Side-chain changes in a minibinder against an AMMECR1 domain-containing protein

The starting design was a 71-residue helical minibinder, set mainly against two helices of its target, an AMMECR1 domain-containing protein from the Parcubacteria group. All structures and binding changes were computed, not measured in the lab.

Target sequence: MFFVVEKEFVLKLARQSIANYFENKNLLEIEDEQIPDLLRQTLSCFVTLTKKGQLRGCIGHLEATQALYLDIIENAVGAAFRDPRFNPLVESEFLEIKIEISILTPVTPLVFKDAEDLLNKLRPNIDGVIFRRGRKGATYLPQVWEELADKKEFLSSLCLKAGLAKDDWEKSGLEVSVYQVEVIK

Starting design: MTYREVFEALKREFAVTDEEAEKALGMKYKEQRKMLLEIYDERKAEGKVEKSKEELNEFILMHLPGMSPYQ

A model of the two together, with the target as the first chain:
């Protein structure tokens, strides 16, 4: 557990944001006194919608630029109506939708001395990983470990996503940062 | 490259059919990868694909894990 989270409030906020959008075609506004302290902090999240066990939408931000509650409202609407992989959610689907919210911790540089040390320090299913080399970069959320459980395959895939050679993680000068996700469902 | 653009490239470069692409869009990554590699073996044997299996493996590894609808 990375945060103390009022889970019922967070899930309700996301669902109300979608319900409000069906009615008003705008972003939900809530009164400041109602907002739990964690949600006032500058943090980012992803909102994931599933329907009958299948992905229905997933939108979020890697960089935290606004209060978490605003990011939840925005991303809930994004996941429901603006995920380009799916048609906008229709009202008849709304009761079938399950909501999951992933709150990201602040990004922290990972200090490592060589490729072996990097492999030892990365934690599958825990760490989200960011690569940077100059202007090139990419990230995988912690959930990608489920798809790429082998550490070397995970790192090679992330290099390719960043536009780097698949073995670039073995070379000096690669900047690595990590973050974690608190999943609310 | 968007999720749909990835599958358009698979149809163009690796002889994946429209029906196969649509089916694969609904799958989890491990199932997608398995299906695409099996299709490749079949289409290569039929002479329909010029690219190598290694090129398909790299394309899959580059574009399909952790499919993100934004940056």
């Amino acid at each position: 557990m990375f945060f103390v989270v009022e889970k019922e409030f967070v899930l309700k906020l996301a669902r109300q944001s979608i319900a409000n959008y069906f009615e008003n075609k705008n972003l939900l506004e809530i009164e400041d006194e109602q907002i739990p302290d964690l949600l006032r902090q500058t943090l980012s999240c992803f909102v994931t919608l599933t329907k009958k066990g299948q992905l229905r939408g997933c939108i979020g931000h890697l960089e935290a630029t606004q209060a978490l509650y605003l990011d939840i409202i925005e991303n809930a609407v994004g996941a429901a109506f603006r995920d380009p992989r799916f048609n906008p959610l229709v009202e008849s689907e709304f009761l079938e939708i399950k909501i999951e919210i992933s709150i990201l911790t602040p990004v922290t540089p990972l200090v490592f001395k060589d490729a072996e040390d990097l492999l030892n320090k990365l934690r599958p299913n825990i760490d989200g990983v960011i690569f940077r080399r100059g202007r090139k970069g990419a990230t995988y959320l912690p959930q990608v470990w489920e798809e790429l459980a082998d550490k070397k395959e995970f790192l090679s895939s992330l290099c390719l996503k960043a536009g780097l050679a698949k073995d670039d993680w073995e070379k000096s000068g690669l900047e690595v940062s990590v973050y974690q996700v608190e999943v609310i469902k | 490259m968007t999720y749909r653009e990835v599958f358009e490239a698979l149809k163009r470069e690796f002889a994946v059919t429209d029906e196969e692409a649509e089916k694969a869009l609904g799958m989890k990554y491990k199932e997608q990868r398995k299906m695409l590699l099996e299709i490749y073996d079949e289409r290569k044997a039929e002479g329909k694909v010029e690219k190598s299996k290694e090129e398909l493996n790299e394309f899959i590894l580059m574009h399909l894990p952790g499919m993100s609808p934004y940056q």

From the binder's fourth helix, E58 formed a salt bridge with target K166, L61 lay against target E153 and S157, and M62 rested on target L160. In the following loop, P65 met target L148 and the G66 backbone hydrogen-bonded to target E147. Binder Y29, in the third helix, covered those same two residues, while Y3, in the first, leaned on target R85.

The first variant combined M62->A, at the contact with target L160, and P69->G, at a loop position with no steady partner. Its predicted affinity came out ahead of the start, making it the running best. A62 still reached target L160, and G69 grazed target C58, I59 and R85. A smaller helix side chain or a more flexible loop may have eased the fit.

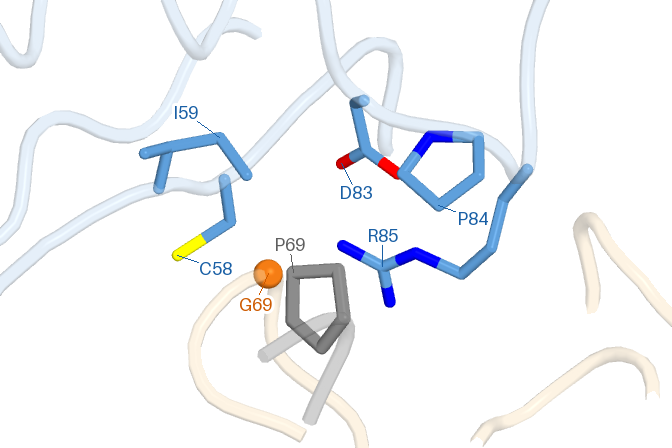
P69->G near target C58, I59 and R85, with the old side chain gray, the new one orange and target residues blue. Only one of the repeated predictions is pictured each time, with dashes for its possible hydrogen bonds; only those that persist from model to model count as bonds in the text.

Next came E54->S and P65->A. E54, in the fourth helix, had brushed target K166, while P65 had nestled against target Y140 and L148. In the model, the pair left the binder far worse at binding. No reliable pose emerged, so the reason is a guess: alanine may have been too small for that hydrophobic patch, though losing the glutamate could also have mattered.

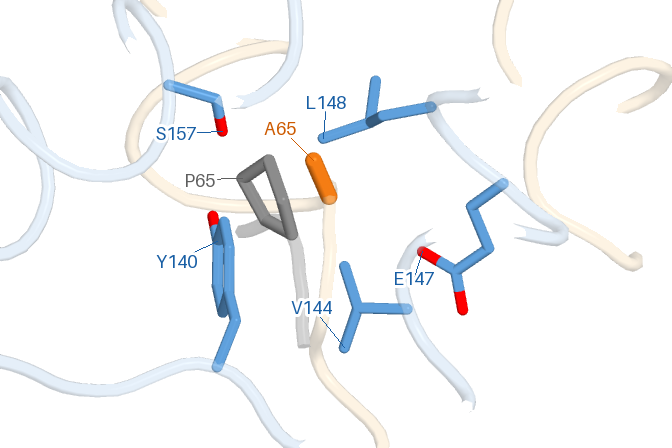
P65->A near target Y140, V144 and L148.

P65->K changed only the proline facing target Y140 and L148. The complex was predicted to bind far less tightly than the running best. The binder again could not be placed with confidence, plausibly because a long, charged side chain suited those nonpolar neighbours poorly.

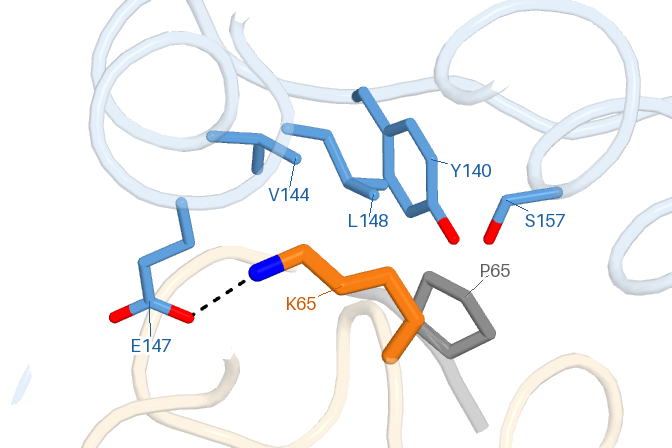
P65->K near target Y140, V144 and L148.

R4->N, at a first-helix position without a steady contact, was paired with M67->Y, at a loop residue that had skimmed target R85. The variant's computed affinity sank far below the running best. N4 found no partner, and Y67 made a backbone hydrogen bond to target R85. These contacts did not explain the loss.

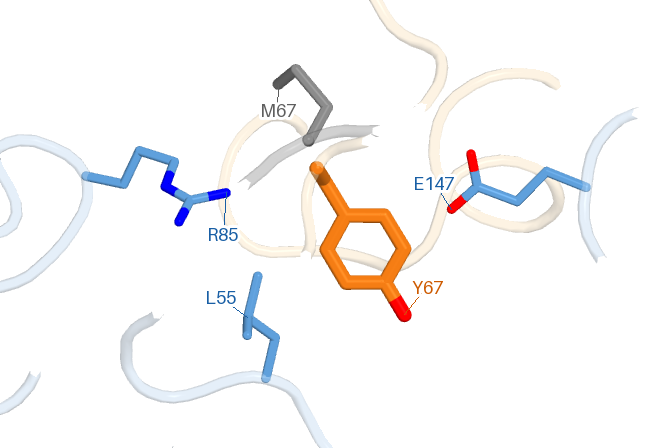
M67->Y near target L55, R85 and E147.

Y29->R replaced the ring lying over target E147 and L148. The binder's predicted hold was much weaker, and it had no dependable pose. Although arginine can pair with glutamate, this site seemed to need a flat, hydrophobic face more than a complementary charge.

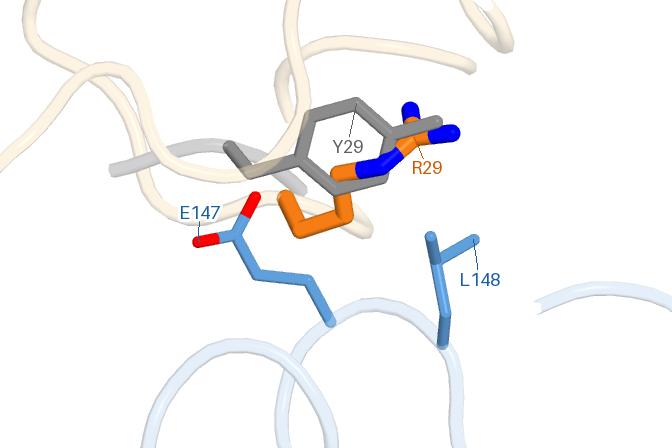
Y29->R near target E147 and L148.

R4->N was then made alone, replacing the arginine that lacked a steady partner. The binder was now predicted to bind more readily, and this became the running best. N4 only grazed target P84, while binder E58 lost its salt bridge to target K166 and binder L61 left target E153, so the contacts offered no clear reason. The result did point to M67->Y as the harmful half of the earlier pair.

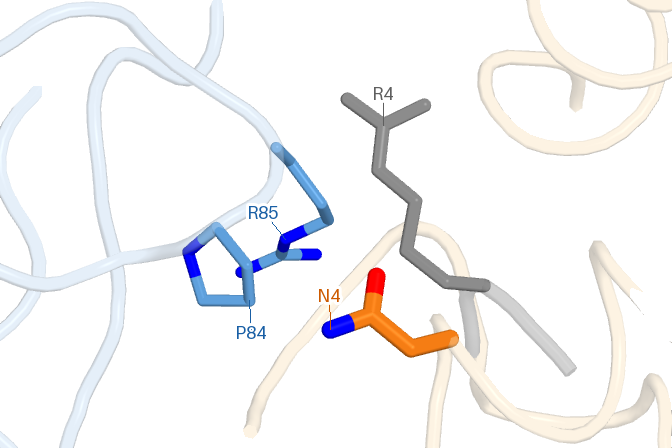
R4->N near target P84 and R85.

Y29->F removed the hydroxyl from the ring over target E147 and L148, and S68->P replaced a loop serine lightly touching target L55, R85 and E147. Predicted affinity came out about even with the running best, and the pair was not kept. F29 retained both partners, and P68 brushed target C58 and R85. Binder E54 and E58 gained salt bridges to target K166, but binder Y70 left target L141 and binder Q71 lost its backbone bond to target C58. Gains and losses may have cancelled.

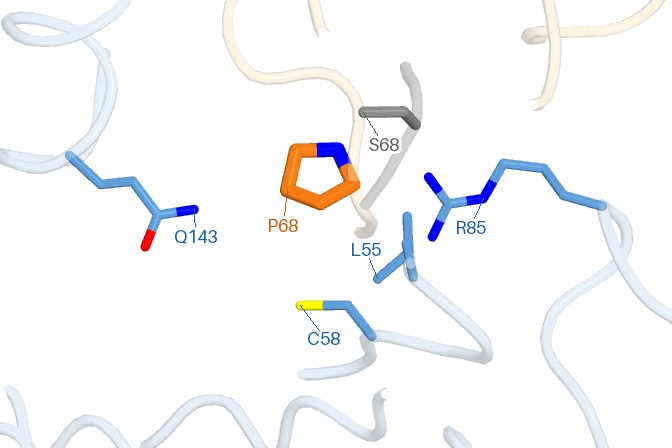
S68->P near target L55, C58 and R85, with the old binder laid onto the new pose.

Y70->L and Q71->K altered the binder's tail. Y70 had lain against target F46, C58 and L141, while Q71 had bonded backbone to backbone with target C58 and rested on target R85. In the model, the mutations left the binder worse at binding. L70 kept only target F46, and K71 had no lasting contact. Leucine probably spanned less surface, and target R85 may have repelled the lysine.

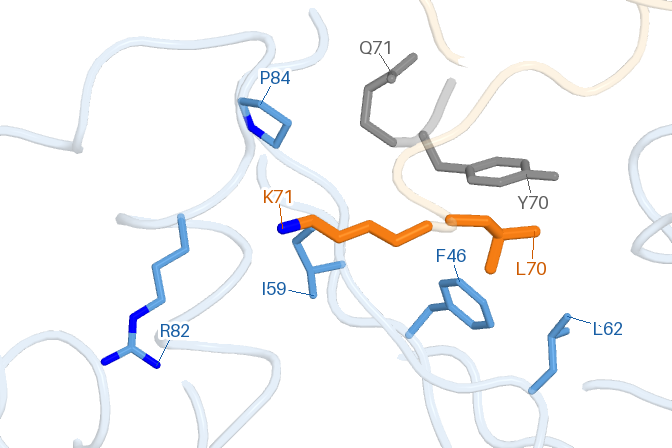
Y70->L and Q71->K near target F46, I59 and P84, with the old binder laid onto the new pose.

A24->M, at a second-helix position with no steady target contact, accompanied another try of Y29->F over target E147 and L148. The complex was predicted to bind more tightly, and both mutations joined the running best. M24 gained no partner and F29 kept the tyrosine's two. Elsewhere, binder E54 and E58 formed salt bridges with target K166, and binder L61 added a backbone hydrogen bond to target Y140. The fourth helix may have seated better, though neither mutation could be credited alone.

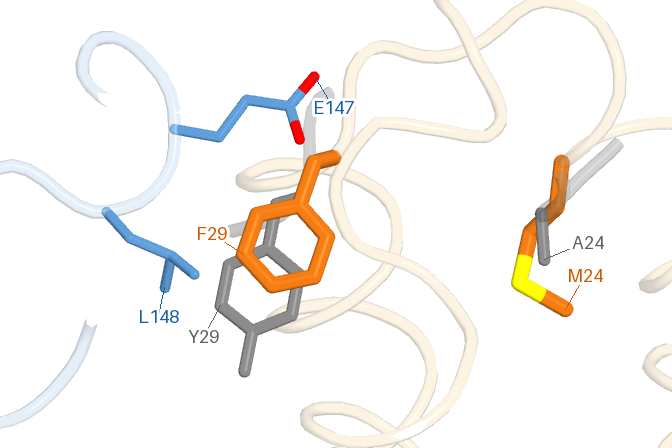
Y29->F and A24->M, shown with target E147 and L148.

K30->L and R33->I changed the third helix, where K30 had leaned on target E147 and R33 had formed a salt bridge with target E153. The variant's expected affinity fell far below the running best. No trustworthy pose was found, but removing two positive charges opposite acidic residues was a likely cause.

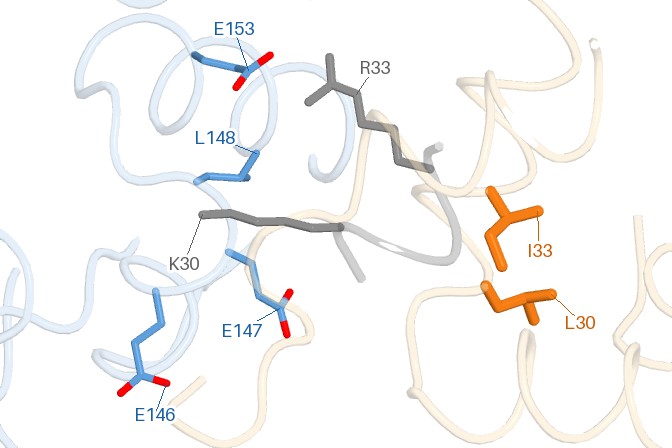
K30->L and R33->I near target E147 and E153, with the variant laid onto the earlier design's pose.

P65->V came with Y70->K. The proline had sat against target Y140 and L148, and the tyrosine against target F46, C58, L141 and V144. The binder's modelled hold was essentially unchanged, so the running best stood. V65 kept both contacts, suggesting that a compact hydrophobic residue of similar size could stand in for proline. K70 lay along target F46, C58 and L141, adding a salt bridge to target E100 and a hydrogen bond to target Q143. Its carbon chain apparently did part of the ring's work.

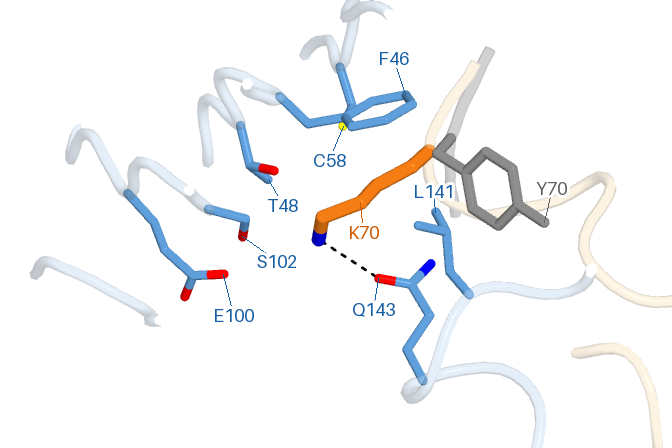
Y70->K near target F46, C58, E100, L141 and Q143.

H63->N changed a fourth-helix residue without a steady partner, and S68->P replaced a serine whose backbone now hydrogen-bonded to target R85. The binder was predicted to bind less readily. N63 remained unengaged, while P68 gave up that bond and settled on target C58, which lost its backbone bond to binder Q71. Both variants containing P68 lost this link, hinting that the rigid proline displaced the tail.

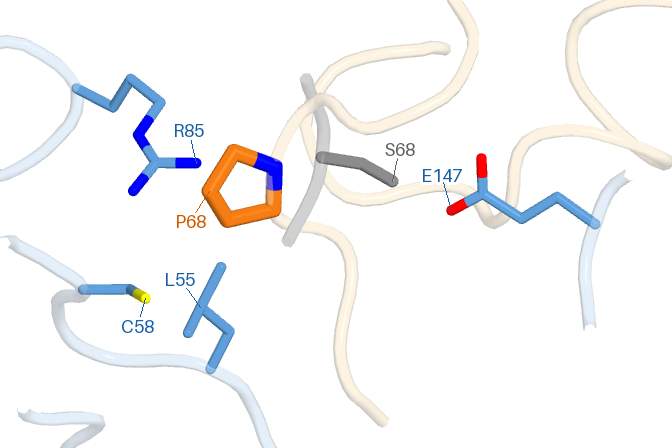
S68->P near target L55, C58 and R85.

E58->D and L61->K followed. E58 had touched target L160 and paired with target K166. L61 had lain against target E153 and S157, its backbone bonding to target Y140 and S157. Predicted affinity came out far behind the running best. D58 kept the salt bridge but lost target L160, and K61 moved onto that leucine, retaining only the bond to target S157. Preserving the charge pair was seemingly not enough once the packing changed.

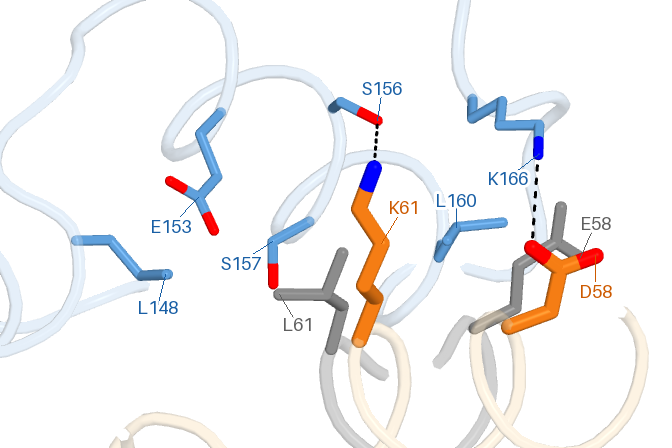
L61->K and E58->D near target E153, S157, L160 and K166.

F29->N replaced the ring on target E147 and L148, and G66->Y replaced the glycine whose backbone bonded to target E147. In the model, the binder appeared far worse at binding, and its placement was uncertain. Lost aromatic packing, crowding in the loop, or both could have been responsible.

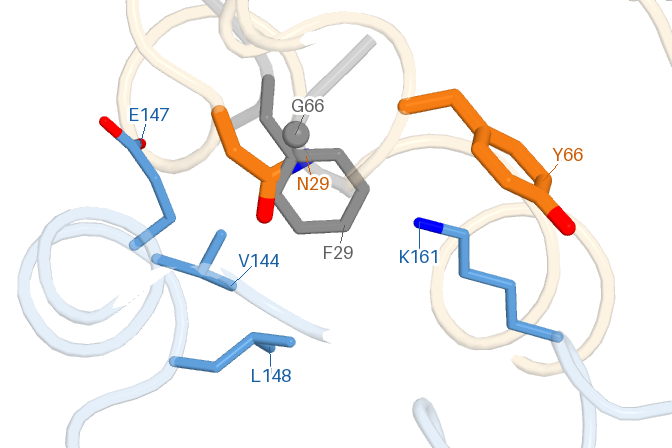
F29->N and G66->Y near target V144, E147 and L148.

E58->A and L61->D revisited the glutamate beside target L160 and K166 and the leucine on target E153 and S157. The complex was predicted to bind far less tightly than the running best. A58 scarcely reached target L160, D61 kept only its backbone bond to target S157, and target K166 lost its salt bridges to both binder positions 54 and 58. Besides giving up packing, the aspartate may have been repelled by target E153.

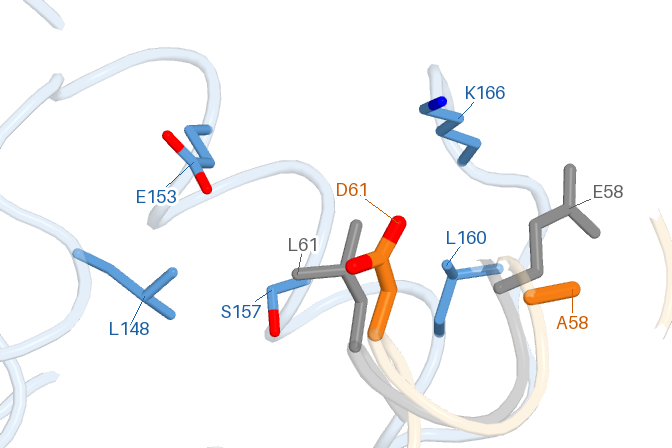
L61->D and E58->A near target E153, S157, L160 and K166.

The best design in the series carried R4->N, A24->M, Y29->F, M62->A and P69->G. Its predicted binding ranked far above the start, and its interface was modelled with confidence.

Final design: MTYNEVFEALKREFAVTDEEAEKMLGMKFKEQRKMLLEIYDERKAEGKVEKSKEELNEFILAHLPGMSGYQ

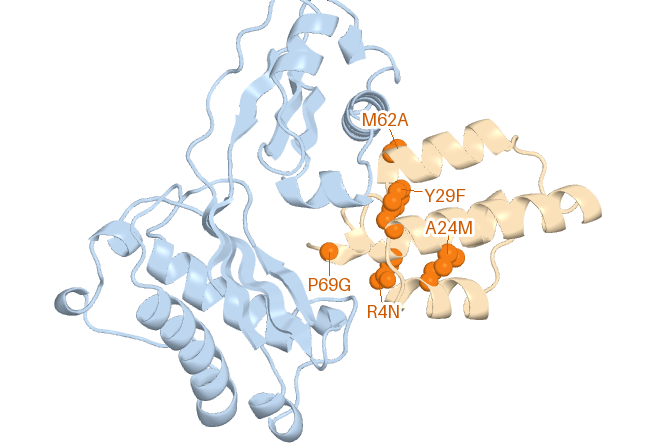
The whole final complex, with the target pale blue, the binder pale orange and side chains that differ from the start as orange spheres.

Overall, the predictions favored a hydrophobic centre over target L148 and Y140, with an aromatic ring at binder position 29 and proline, or perhaps valine, at 65. Nearby they favored binder L61 against target S157, with small residues at binder positions 62 and 66. Complementary charges flanked this centre: binder K30 and R33 faced target E147 and E153, and binder E54 and E58 faced target K166. In the tail, they favored backbone hydrogen bonds to target R85 and C58, and a residue at binder position 70 able to span target F46 and L141, such as tyrosine or possibly lysine.

The clearest things to avoid in the binder were arginine at 29, lysine at 65 and tyrosine at 67. On the less certain evidence of paired mutations, the predictions also disfavored charge at 61, shorter side chains at 58, hydrophobic replacements at 30 and 33, bulk at 66 and proline at 68.